# Fitting an antibody to a mycobacterial methyltransferase

This site posed a problem of mixed chemistry. A short helix set nonpolar side chains beside polar ones, and the neighbouring strands and loops added arginines, acids and exposed backbone. A binder had to cover the greasy parts without burying a charge or hydrogen-bonding group that had no partner. The target was a SAM-dependent methyltransferase from Mycobacterium, possibly a single domain of it, and the binder was an antibody Fv.

Target sequence: MLEQLAFDERRLRQVLSALDCGAAEILVRGVAIDPDALRRRLRLRGSRPLAVVITRIGAGSLSHVTAYVCRPSR

Starting antibody: VH: QVQLKESGPGLVAPSQSLSITCTVSGFSLTDHNVSWIRQPPGKGLEWLGVITYEGNSFYNSAFLSRLSISKDNSKSQVFLKMNSLQTDDTAIYYCVRLARGAMEVWGAGTTVTVSS VL: DVLMTQTPLSLPVSLGDQASISCRSSQSFLSSLAAMFLEWYLQKPGQSPQLLIYKASDRASGVPDRFSGSGSGTDFTLKINRVEAEDLGLYYCFQMGATSRTFGGGTKLEIK

Computed backbone of the complex, before any changes:
Amino acid sequence: MLEQLAFDERRLRQVLSALDCGAAEILVRGVAIDPDALRRRLRLRGSRPLAVVITRIGAGSLSHVTAYVCRPSR
Amino acid sequence: QVQLKESGPGLVAPSQSLSITCTVSGFSLTDHNVSWIRQPPGKGLEWLGVITYEGNSFYNSAFLSRLSISKDNSKSQVFLKMNSLQTDDTAIYYCVRLARGAMEVWGAGTTVTVSS
Amino acid sequence: DVLMTQTPLSLPVSLGDQASISCRSSQSFLSSLAAMFLEWYLQKPGQSPQLLIYKASDRASGVPDRFSGSGSGTDFTLKINRVEAEDLGLYYCFQMGATSRTFGGGTKLEIK
Repeated sequence: MLEQLAFDERRLRQVLSALDCGAAEILVRGVAIDPDALRRRLRLRGSRPLAVVITRIGAGSLSHVTAYVCRPSR
Repeated sequence: QVQLKESGPGLVAPSQSLSITCTVSGFSLTDHNVSWIRQPPGKGLEWLGVITYEGNSFYNSAFLSRLSISKDNSKSQVFLKMNSLQTDDTAIYYCVRLARGAMEVWGAGTTVTVSS
Repeated sequence: DVLMTQTPLSLPVSLGDQASISCRSSQSFLSSLAAMFLEWYLQKPGQSPQLLIYKASDRASGVPDRFSGSGSGTDFTLKINRVEAEDLGLYYCFQMGATSRTFGGGTKLEIK
């Protein structure tokens, strides 16, 4: 089971679908990603709520965008 | 009423390929993930793989080189193909619908014997 | 991949005893989601497996309250308070992941 992955929308969708996610709370920090538009594009059909934190990790030219699959907020 | 029914060849010779069809009713394959599980005689359960409602398949790494899972949504069928069978592939093979993230509805299973 | 170690392999009991079955996962860095995707299954003789517990502690529909699941991180327990004859069979824990899913080796609950 993956708790984190390099951000890629297609891979994120595949992971969330495999986990039977139907409701993704998307939190974004330090990247230009619209969480509502991303949620619509994911088109999730599962039954489990999960949260996804998408953030920039590292500094300067070594930084990269990572997605973390997390427990839903309450 | 949700049901899954496995249909397989029964007896297969070593080195041949296994094909099993899981026919589902009472739900749409575009809404639910389906897993394949097997159980060798006198042994425990082994997870083989899953096909998601989108059609992406994920496999147990031990079977990755010889296992294929696919489906036909319009026929309500999920397919398991396993190449290069050996006698230790003898098992009951189950297809299972996931609900609420868990394997809630199991088929009755189909026995496959690999013997010369 | 996650390995699930289940103990004991065989658990002989008298009817009315409390039984306890342990399941330990090999990967600690996956522990933040482990309980949400930890399940217990019972396979009665001659039957397909059936779901008992999901999310480590939630009972599936129709499962009596003498079954309880607990644990977090890498260590999980299934308890059966006052074992009945219908509880006999093979018990499996199962860790569900996106790309890796693993059953424990099984525990046979049987009469002494």

All structures were computed, and every verdict on binding came from a prediction rather than a measurement. Antibody residues are marked HC (heavy chain) or LC (light chain) and numbered sequentially along each chain; unmarked residues belong to the target. Each step was made from the running best, initially the starting antibody, and compared with it.

## Around Leu19, Arg45 and Arg48

Step 1 combined HC A102L with LC M36S and M96R, and the modelled interaction became much weaker. In CDR-L3, LC Met96 had rested against Leu19, so arginine may have brought charge to a nonpolar spot. LC Met36 had touched Pro72 and hydrogen-bonded to Arg48 through its backbone, while HC Ala102 had no steady contact. The variant could not be placed reliably, leaving its contacts unknown.

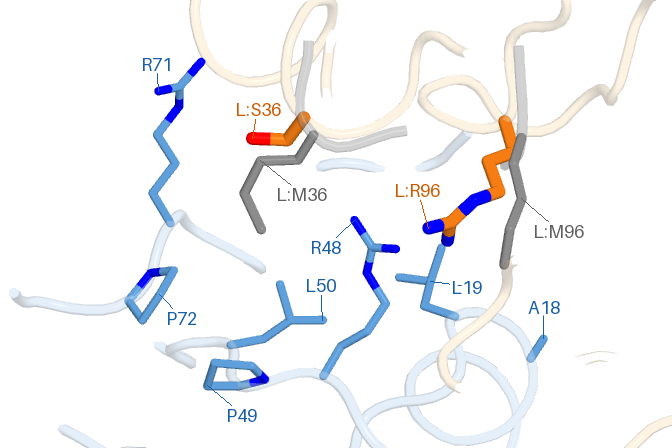
LC M36S and M96R laid onto the earlier pose near Leu19, Arg48 and Pro72, with old side chains gray, new ones orange and target residues blue. These views use one predicted model apiece and draw its polar contacts as dashes; the text counts only contacts that most of the models share.

With LC G97Y and R101W, step 2 greatly weakened the modelled interaction. LC Gly97 had grazed Leu19, and LC Arg101 had hydrogen-bonded to the Ala18 backbone. Two large rings entered CDR-L3 together, and without a dependable pose neither could be singled out.

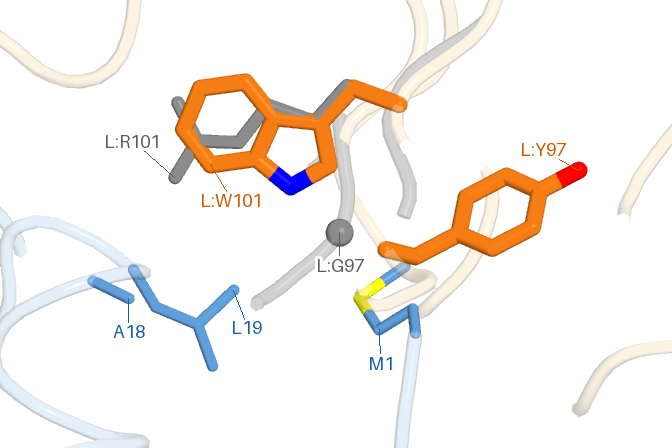
LC G97Y and R101W laid onto the earlier pose near Met1, Ala18 and Leu19.

Step 3, HC Y53T with LC S32G, also left the modelled interaction far weaker. HC Tyr53 in CDR-H2 had lain against Ser17 and Arg45, hydrogen-bonding to the former and to the latter's backbone. Threonine was probably too short to span both. LC Ser32 had made a backbone hydrogen bond to Arg71, which glycine could in principle keep, but no trustworthy complex emerged.

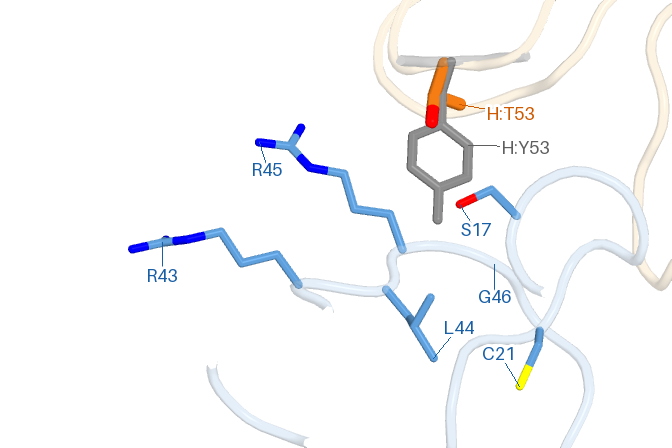
HC Y53T laid onto the earlier pose near Ser17 and Arg45.

Step 4 introduced HC R100K with LC F29D and R101K; the modelled interaction weakened sharply. The backbone of HC Arg100 had bonded to Arg48, and LC Arg101 to the backbone of Ala18. Lysine kept the charge but offered fewer hydrogen-bonding geometries. LC Phe29 had no steady contact, and the uncertain pose left the cause open.

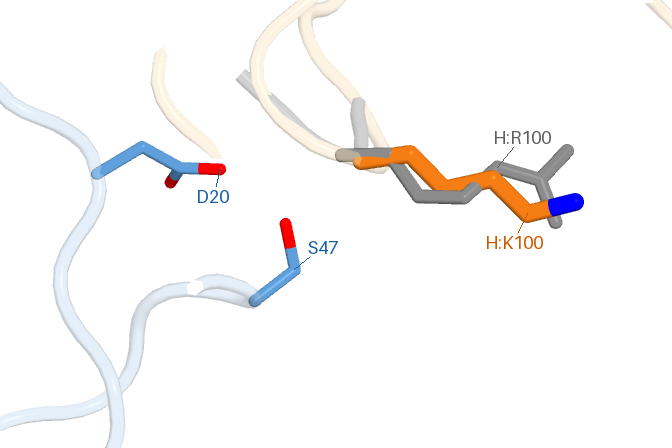
HC R100K near Asp20 and Ser47.

HC D31S and LC M96E, in step 5, made the modelled interaction much weaker, with no reliable placement. Serine could not replace the salt bridge from HC Asp31 to Arg45. Glutamate put a charge where LC Met96 had met Leu19, as arginine had in step 1, suggesting that either sign was unwelcome there.

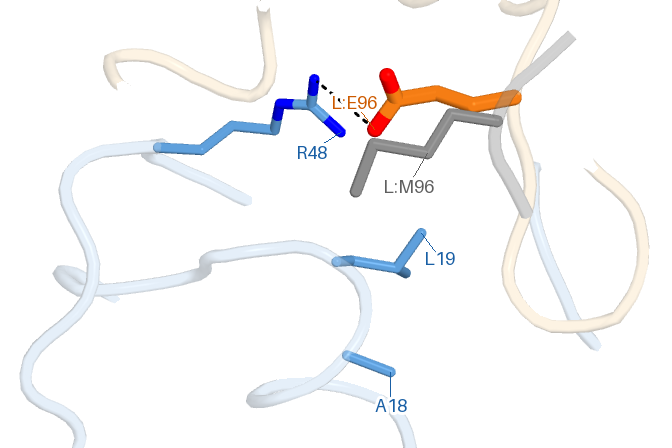
LC M96E near Ala18, Leu19 and Arg48.

## The helix face and the edges of the site

In step 6, HC E54S and N56Q with LC L33K weakened the modelled interaction greatly. HC Glu54 had formed a salt bridge with Arg13 and a hydrogen bond with Ser17, and HC Asn56 had touched Gln14. LC Leu33 had nestled against Met1, Cys70 and Arg71. The pose became uncertain; removing an acid and adding a base, each beside an arginine, were both plausible causes.

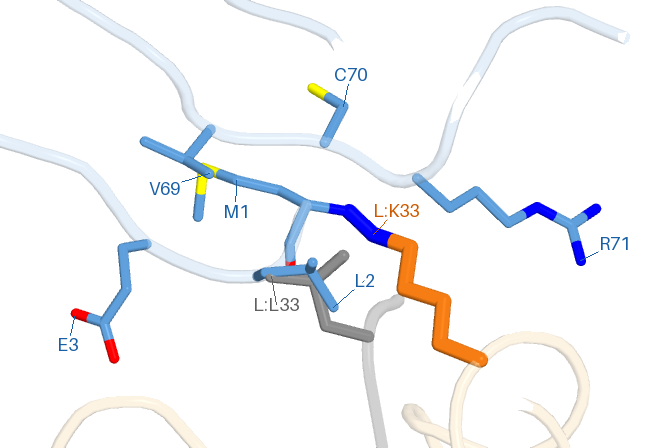
LC L33K near Met1, Cys70 and Arg71.

Step 7 brought HC N33F and G101Y with LC T99W, and a far weaker modelled interaction. Phenylalanine could not supply the side-chain hydrogen bond of HC Asn33 to the Ser17 backbone. HC Gly101, whose backbone had bonded to Asp20, may have lacked room for a ring. LC Thr99 had only skimmed Arg11. No dependable pose was found.

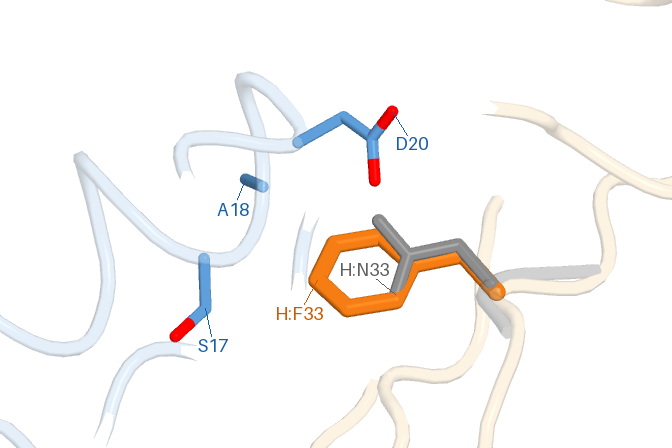
HC N33F laid onto the earlier pose near Ser17, Ala18 and Asp20.

The modelled interaction was again much weaker in step 8, with HC N33D and N56T plus LC S31W. Aspartate matched the shape of HC Asn33 but could not donate a hydrogen bond to the Ser17 backbone, a possible reason the complex no longer settled. HC Asn56 had contacted Gln14, whereas LC Ser31 had no steady partner.

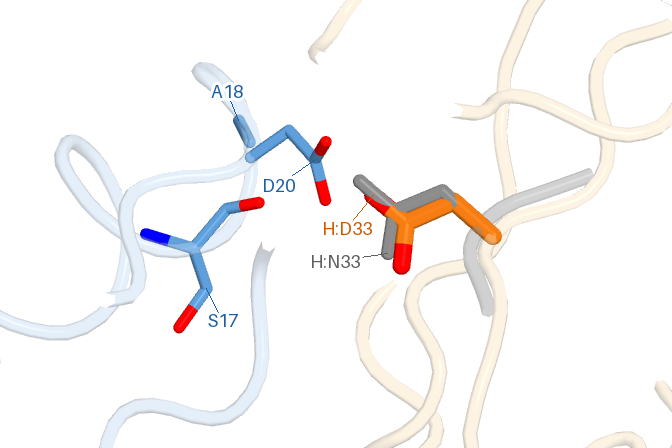
HC N33D laid onto the earlier pose near Ser17, Ala18 and Asp20.

Step 9 joined HC T30R and Y53L to LC F37I, which weakened the modelled interaction heavily and left the pose unresolved. HC Thr30 had bonded to Arg45 through its backbone, and a second arginine there may have been repelled. Leucine lacked the hydroxyl of HC Tyr53, and isoleucine lacked the broad ring that LC Phe37 had set against Leu19, Arg48 and Leu50.

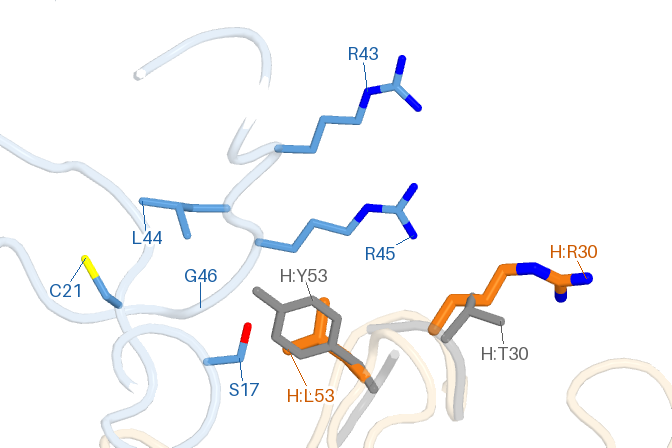
HC Y53L and T30R near Ser17 and Arg45.

## CDR-L1 and the target's chain ends

After LC L30R and M36S in step 10, the modelled interaction was far weaker. LC Leu30 had touched Leu2, a poor partner for a charge, and serine probably could not reach Pro72 as LC Met36 had. Lacking a credible pose, the model could not separate these effects.

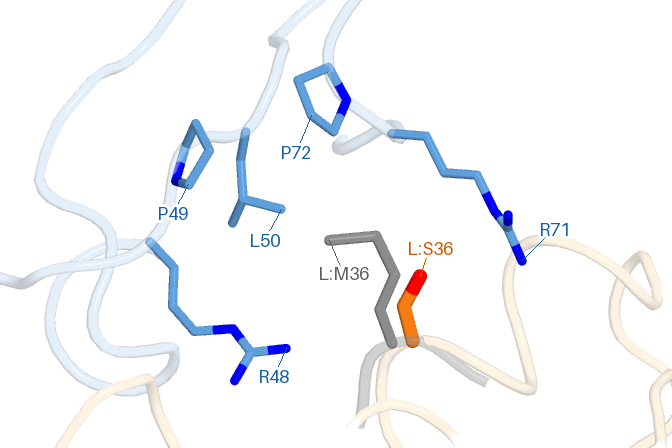
LC M36S laid onto the earlier pose near Arg48, Arg71 and Pro72.

Step 11, LC L30R, S32R and F37I, likewise gave a much weaker modelled interaction and no reliable pose. It put arginines at the former contacts with Leu2 and Arg71 and removed the ring beside Leu19 and Leu50. Extra positive charge probably suited this arginine-rich surface poorly.

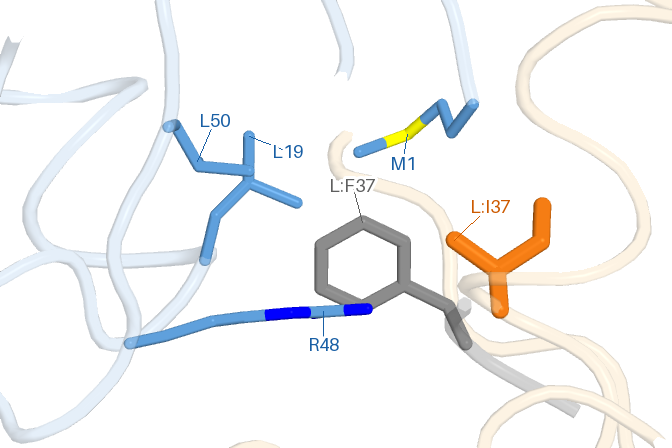
LC F37I near Leu19, Arg48 and Leu50.

## CDR-H2 and the light-chain loops along the helix

Step 12 combined HC N56G and F58L with LC F29Y, and the modelled interaction became much stronger. HC Gly56 only brushed Gln14, where asparagine had made firmer contact. HC Leu58 kept phenylalanine's contact with Gln14 but not with Ala18, and LC Tyr29 newly grazed Met1. The HC Glu54 salt bridge to Arg13 and the LC Met36 contact with Pro72 both disappeared. These contacts did not explain the gain, though smaller CDR-H2 side chains may have eased the fit. All three substitutions entered the running best.

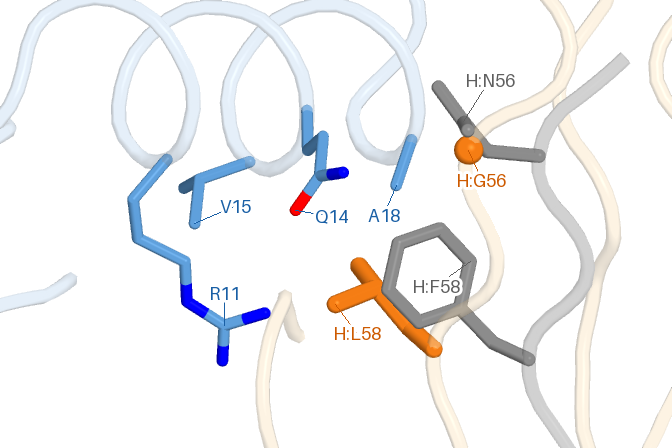
HC F58L and N56G near Gln14, Val15 and Ala18.

LC A98V and R101W, in step 13, strengthened the modelled interaction further. In the running best, LC Ala98 had touched Glu3, Val15 and Leu19, with a backbone hydrogen bond to Glu3. Valine kept that bond and exchanged Leu19 for Val69. LC Trp101 gave up arginine's bond to the Ala18 backbone and lay across Ala18 and Leu19. HC Leu58 gained Val15 and LC Tyr29 settled against Met1, while LC Met96 lost Leu19 and LC Phe37 lost a contact with Leu2.

Better nonpolar coverage of the helix was a likely explanation, and both substitutions were carried forward. R101W had also appeared in step 2, so its companion or the earlier background may have caused that loss.

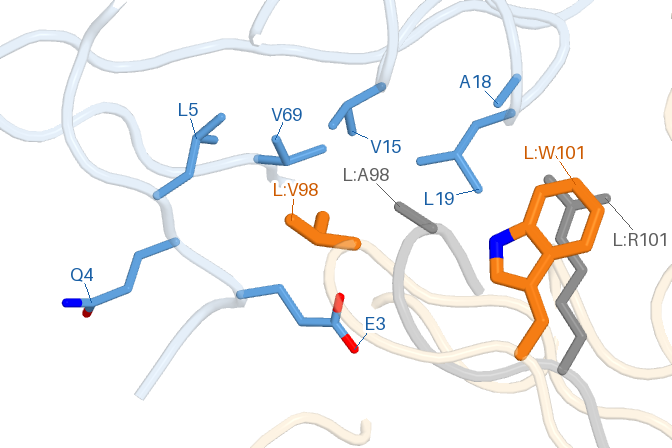
LC A98V and R101W near Glu3, Val15, Ala18, Leu19 and Val69.

Step 14 made HC Y53E and G56N with LC G97I; the modelled interaction grew far weaker and the pose uncertain. Despite a charge complementary to Arg45, glutamate could not reproduce the ring that HC Tyr53 had laid against it and Ser17. Side chains also appeared at two glycines, which had lightly touched Gln14 (HC Gly56) and Glu3 and Leu19 (LC Gly97).

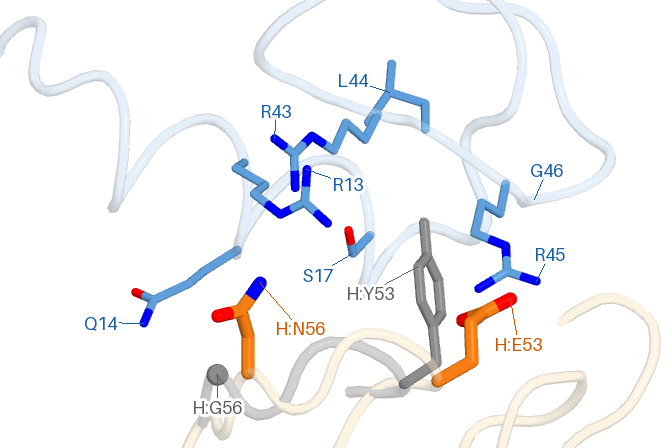
HC Y53E and G56N near Gln14, Ser17 and Arg45.

With HC E54P and LC L30V and G97E, step 15 produced a much weaker modelled interaction. HC Pro54 touched Arg13 and Ser17 but lost glutamate's hydrogen bond to Ser17. LC Val30 lost leucine's hold on Met1 and Glu3, and LC Glu97 skimmed Leu2 and Glu3, possibly repelling the latter. LC Met36 gained side contact with Arg48, but the LC Val98 bond to Glu3 vanished, as did contacts with Met1 and Cys70.

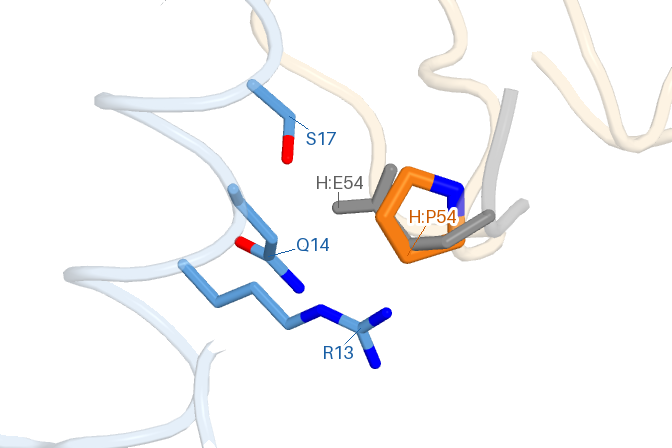
HC E54P near Arg13, Gln14 and Ser17.

## The two strands and the loops around them

Step 16 changed CDR-L1 with LC Q27F, Y29W and L33K, weakening the modelled interaction greatly. LC Phe27 met Met1, where glutamine had only grazed Glu3, while LC Trp29 left Met1 and brushed Leu19 and Val69. LC Lys33 kept Arg71 but lost leucine's contacts with Val69 and Cys70. A new salt bridge from LC Glu39 to Arg48 apparently could not offset the lost nonpolar fit.

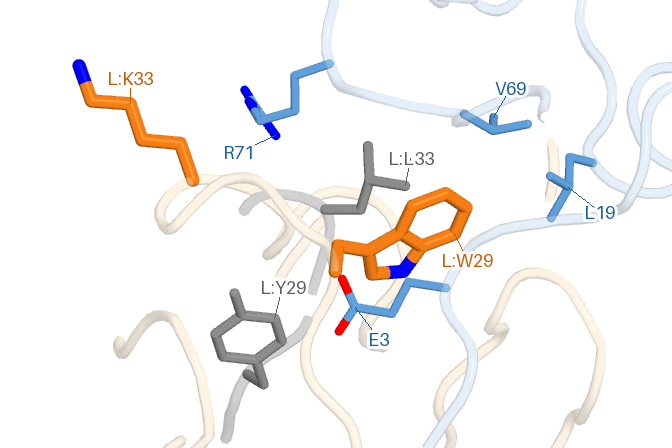
LC L33K and Y29W near Glu3, Leu19, Val69 and Arg71, with the old binder laid onto the new pose.

HC S57T and LC G97Y made the modelled interaction weaker in step 17. HC Thr57 formed a backbone hydrogen bond with Arg11, whereas serine had just touched Gln14. LC Tyr97 pressed against Leu2 and Glu3, where glycine had grazed Glu3 and Leu19. However, HC Leu58 lost Val15 and LC Tyr29 lost Met1, so the added bulk may have displaced better contacts.

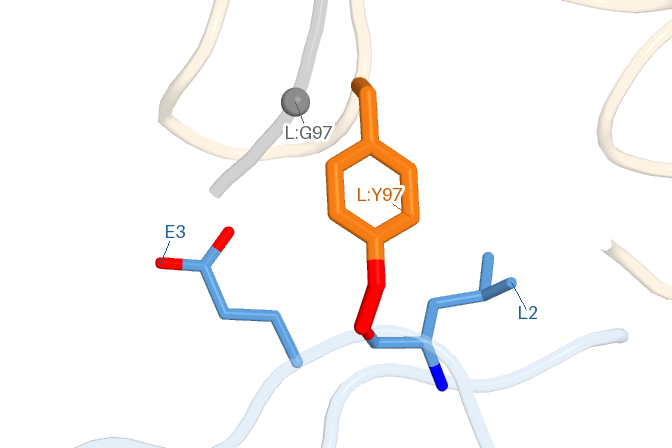
LC G97Y near Leu2 and Glu3.

Step 18, HC N33Q with LC E39D, left the modelled interaction essentially unchanged. HC Gln33 kept asparagine's hydrogen bond to the Ser17 backbone, consistent with a need for an amide donor. LC Asp39 lost glutamate's faint contact with Arg48. Neither substitution was kept.

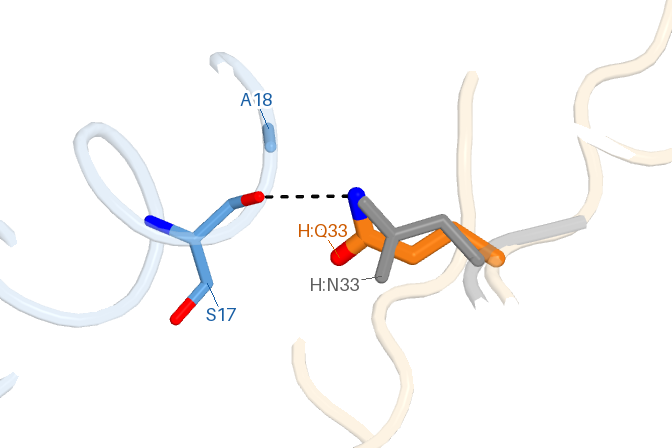
HC N33Q near Ser17 and Ala18.

## The whole interface

The best design came from step 13 and carried HC N56G and F58L with LC F29Y, A98V and R101W. Its interface was confidently modelled, and its predicted interaction was much stronger than the starting antibody's.

Best antibody: VH: QVQLKESGPGLVAPSQSLSITCTVSGFSLTDHNVSWIRQPPGKGLEWLGVITYEGGSLYNSAFLSRLSISKDNSKSQVFLKMNSLQTDDTAIYYCVRLARGAMEVWGAGTTVTVSS VL: DVLMTQTPLSLPVSLGDQASISCRSSQSYLSSLAAMFLEWYLQKPGQSPQLLIYKASDRASGVPDRFSGSGSGTDFTLKINRVEAEDLGLYYCFQMGVTSWTFGGGTKLEIK

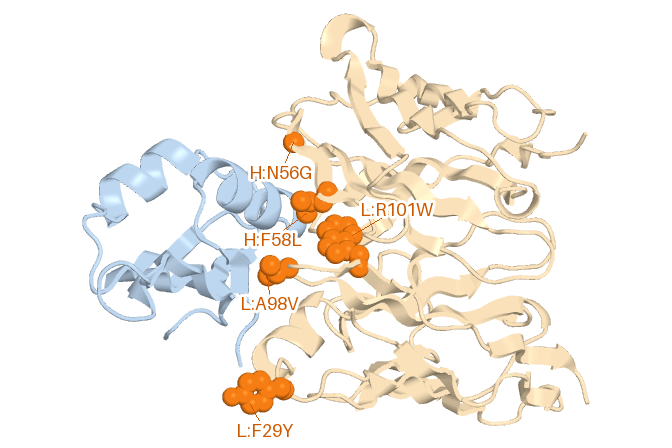
The final complex, with the target pale blue, the antibody pale orange and side chains that differ from the start as orange spheres.

Because substitutions always came in groups, the preferences of single positions remained inferences. The predictions favored nonpolar cover over Val15, Ala18 and Leu19, supplied by HC Leu58 and LC Phe37, Val98 and Trp101. Beside it, LC Tyr29, Leu30 and Leu33 covered Met1 and the stretch from Val69 to Arg71.

At the polar edge, they favored an amide at HC 33, a hydrogen-bonding ring at HC Tyr53 between Ser17 and Arg45, HC Asp31 paired with Arg45, and HC Glu54 bonded to Ser17. The backbones of HC Thr30, Arg100 and Gly101 and LC Met36 and Val98 supplied further hydrogen bonds, and glycine suited HC 56.

The predictions disfavored designs with charge at LC 30, 33 or 96, a replacement for the ring at HC 53 or LC 37, or a side chain at LC 97. Overall, they favored a close nonpolar fit with matched hydrogen bonds over additional salt bridges.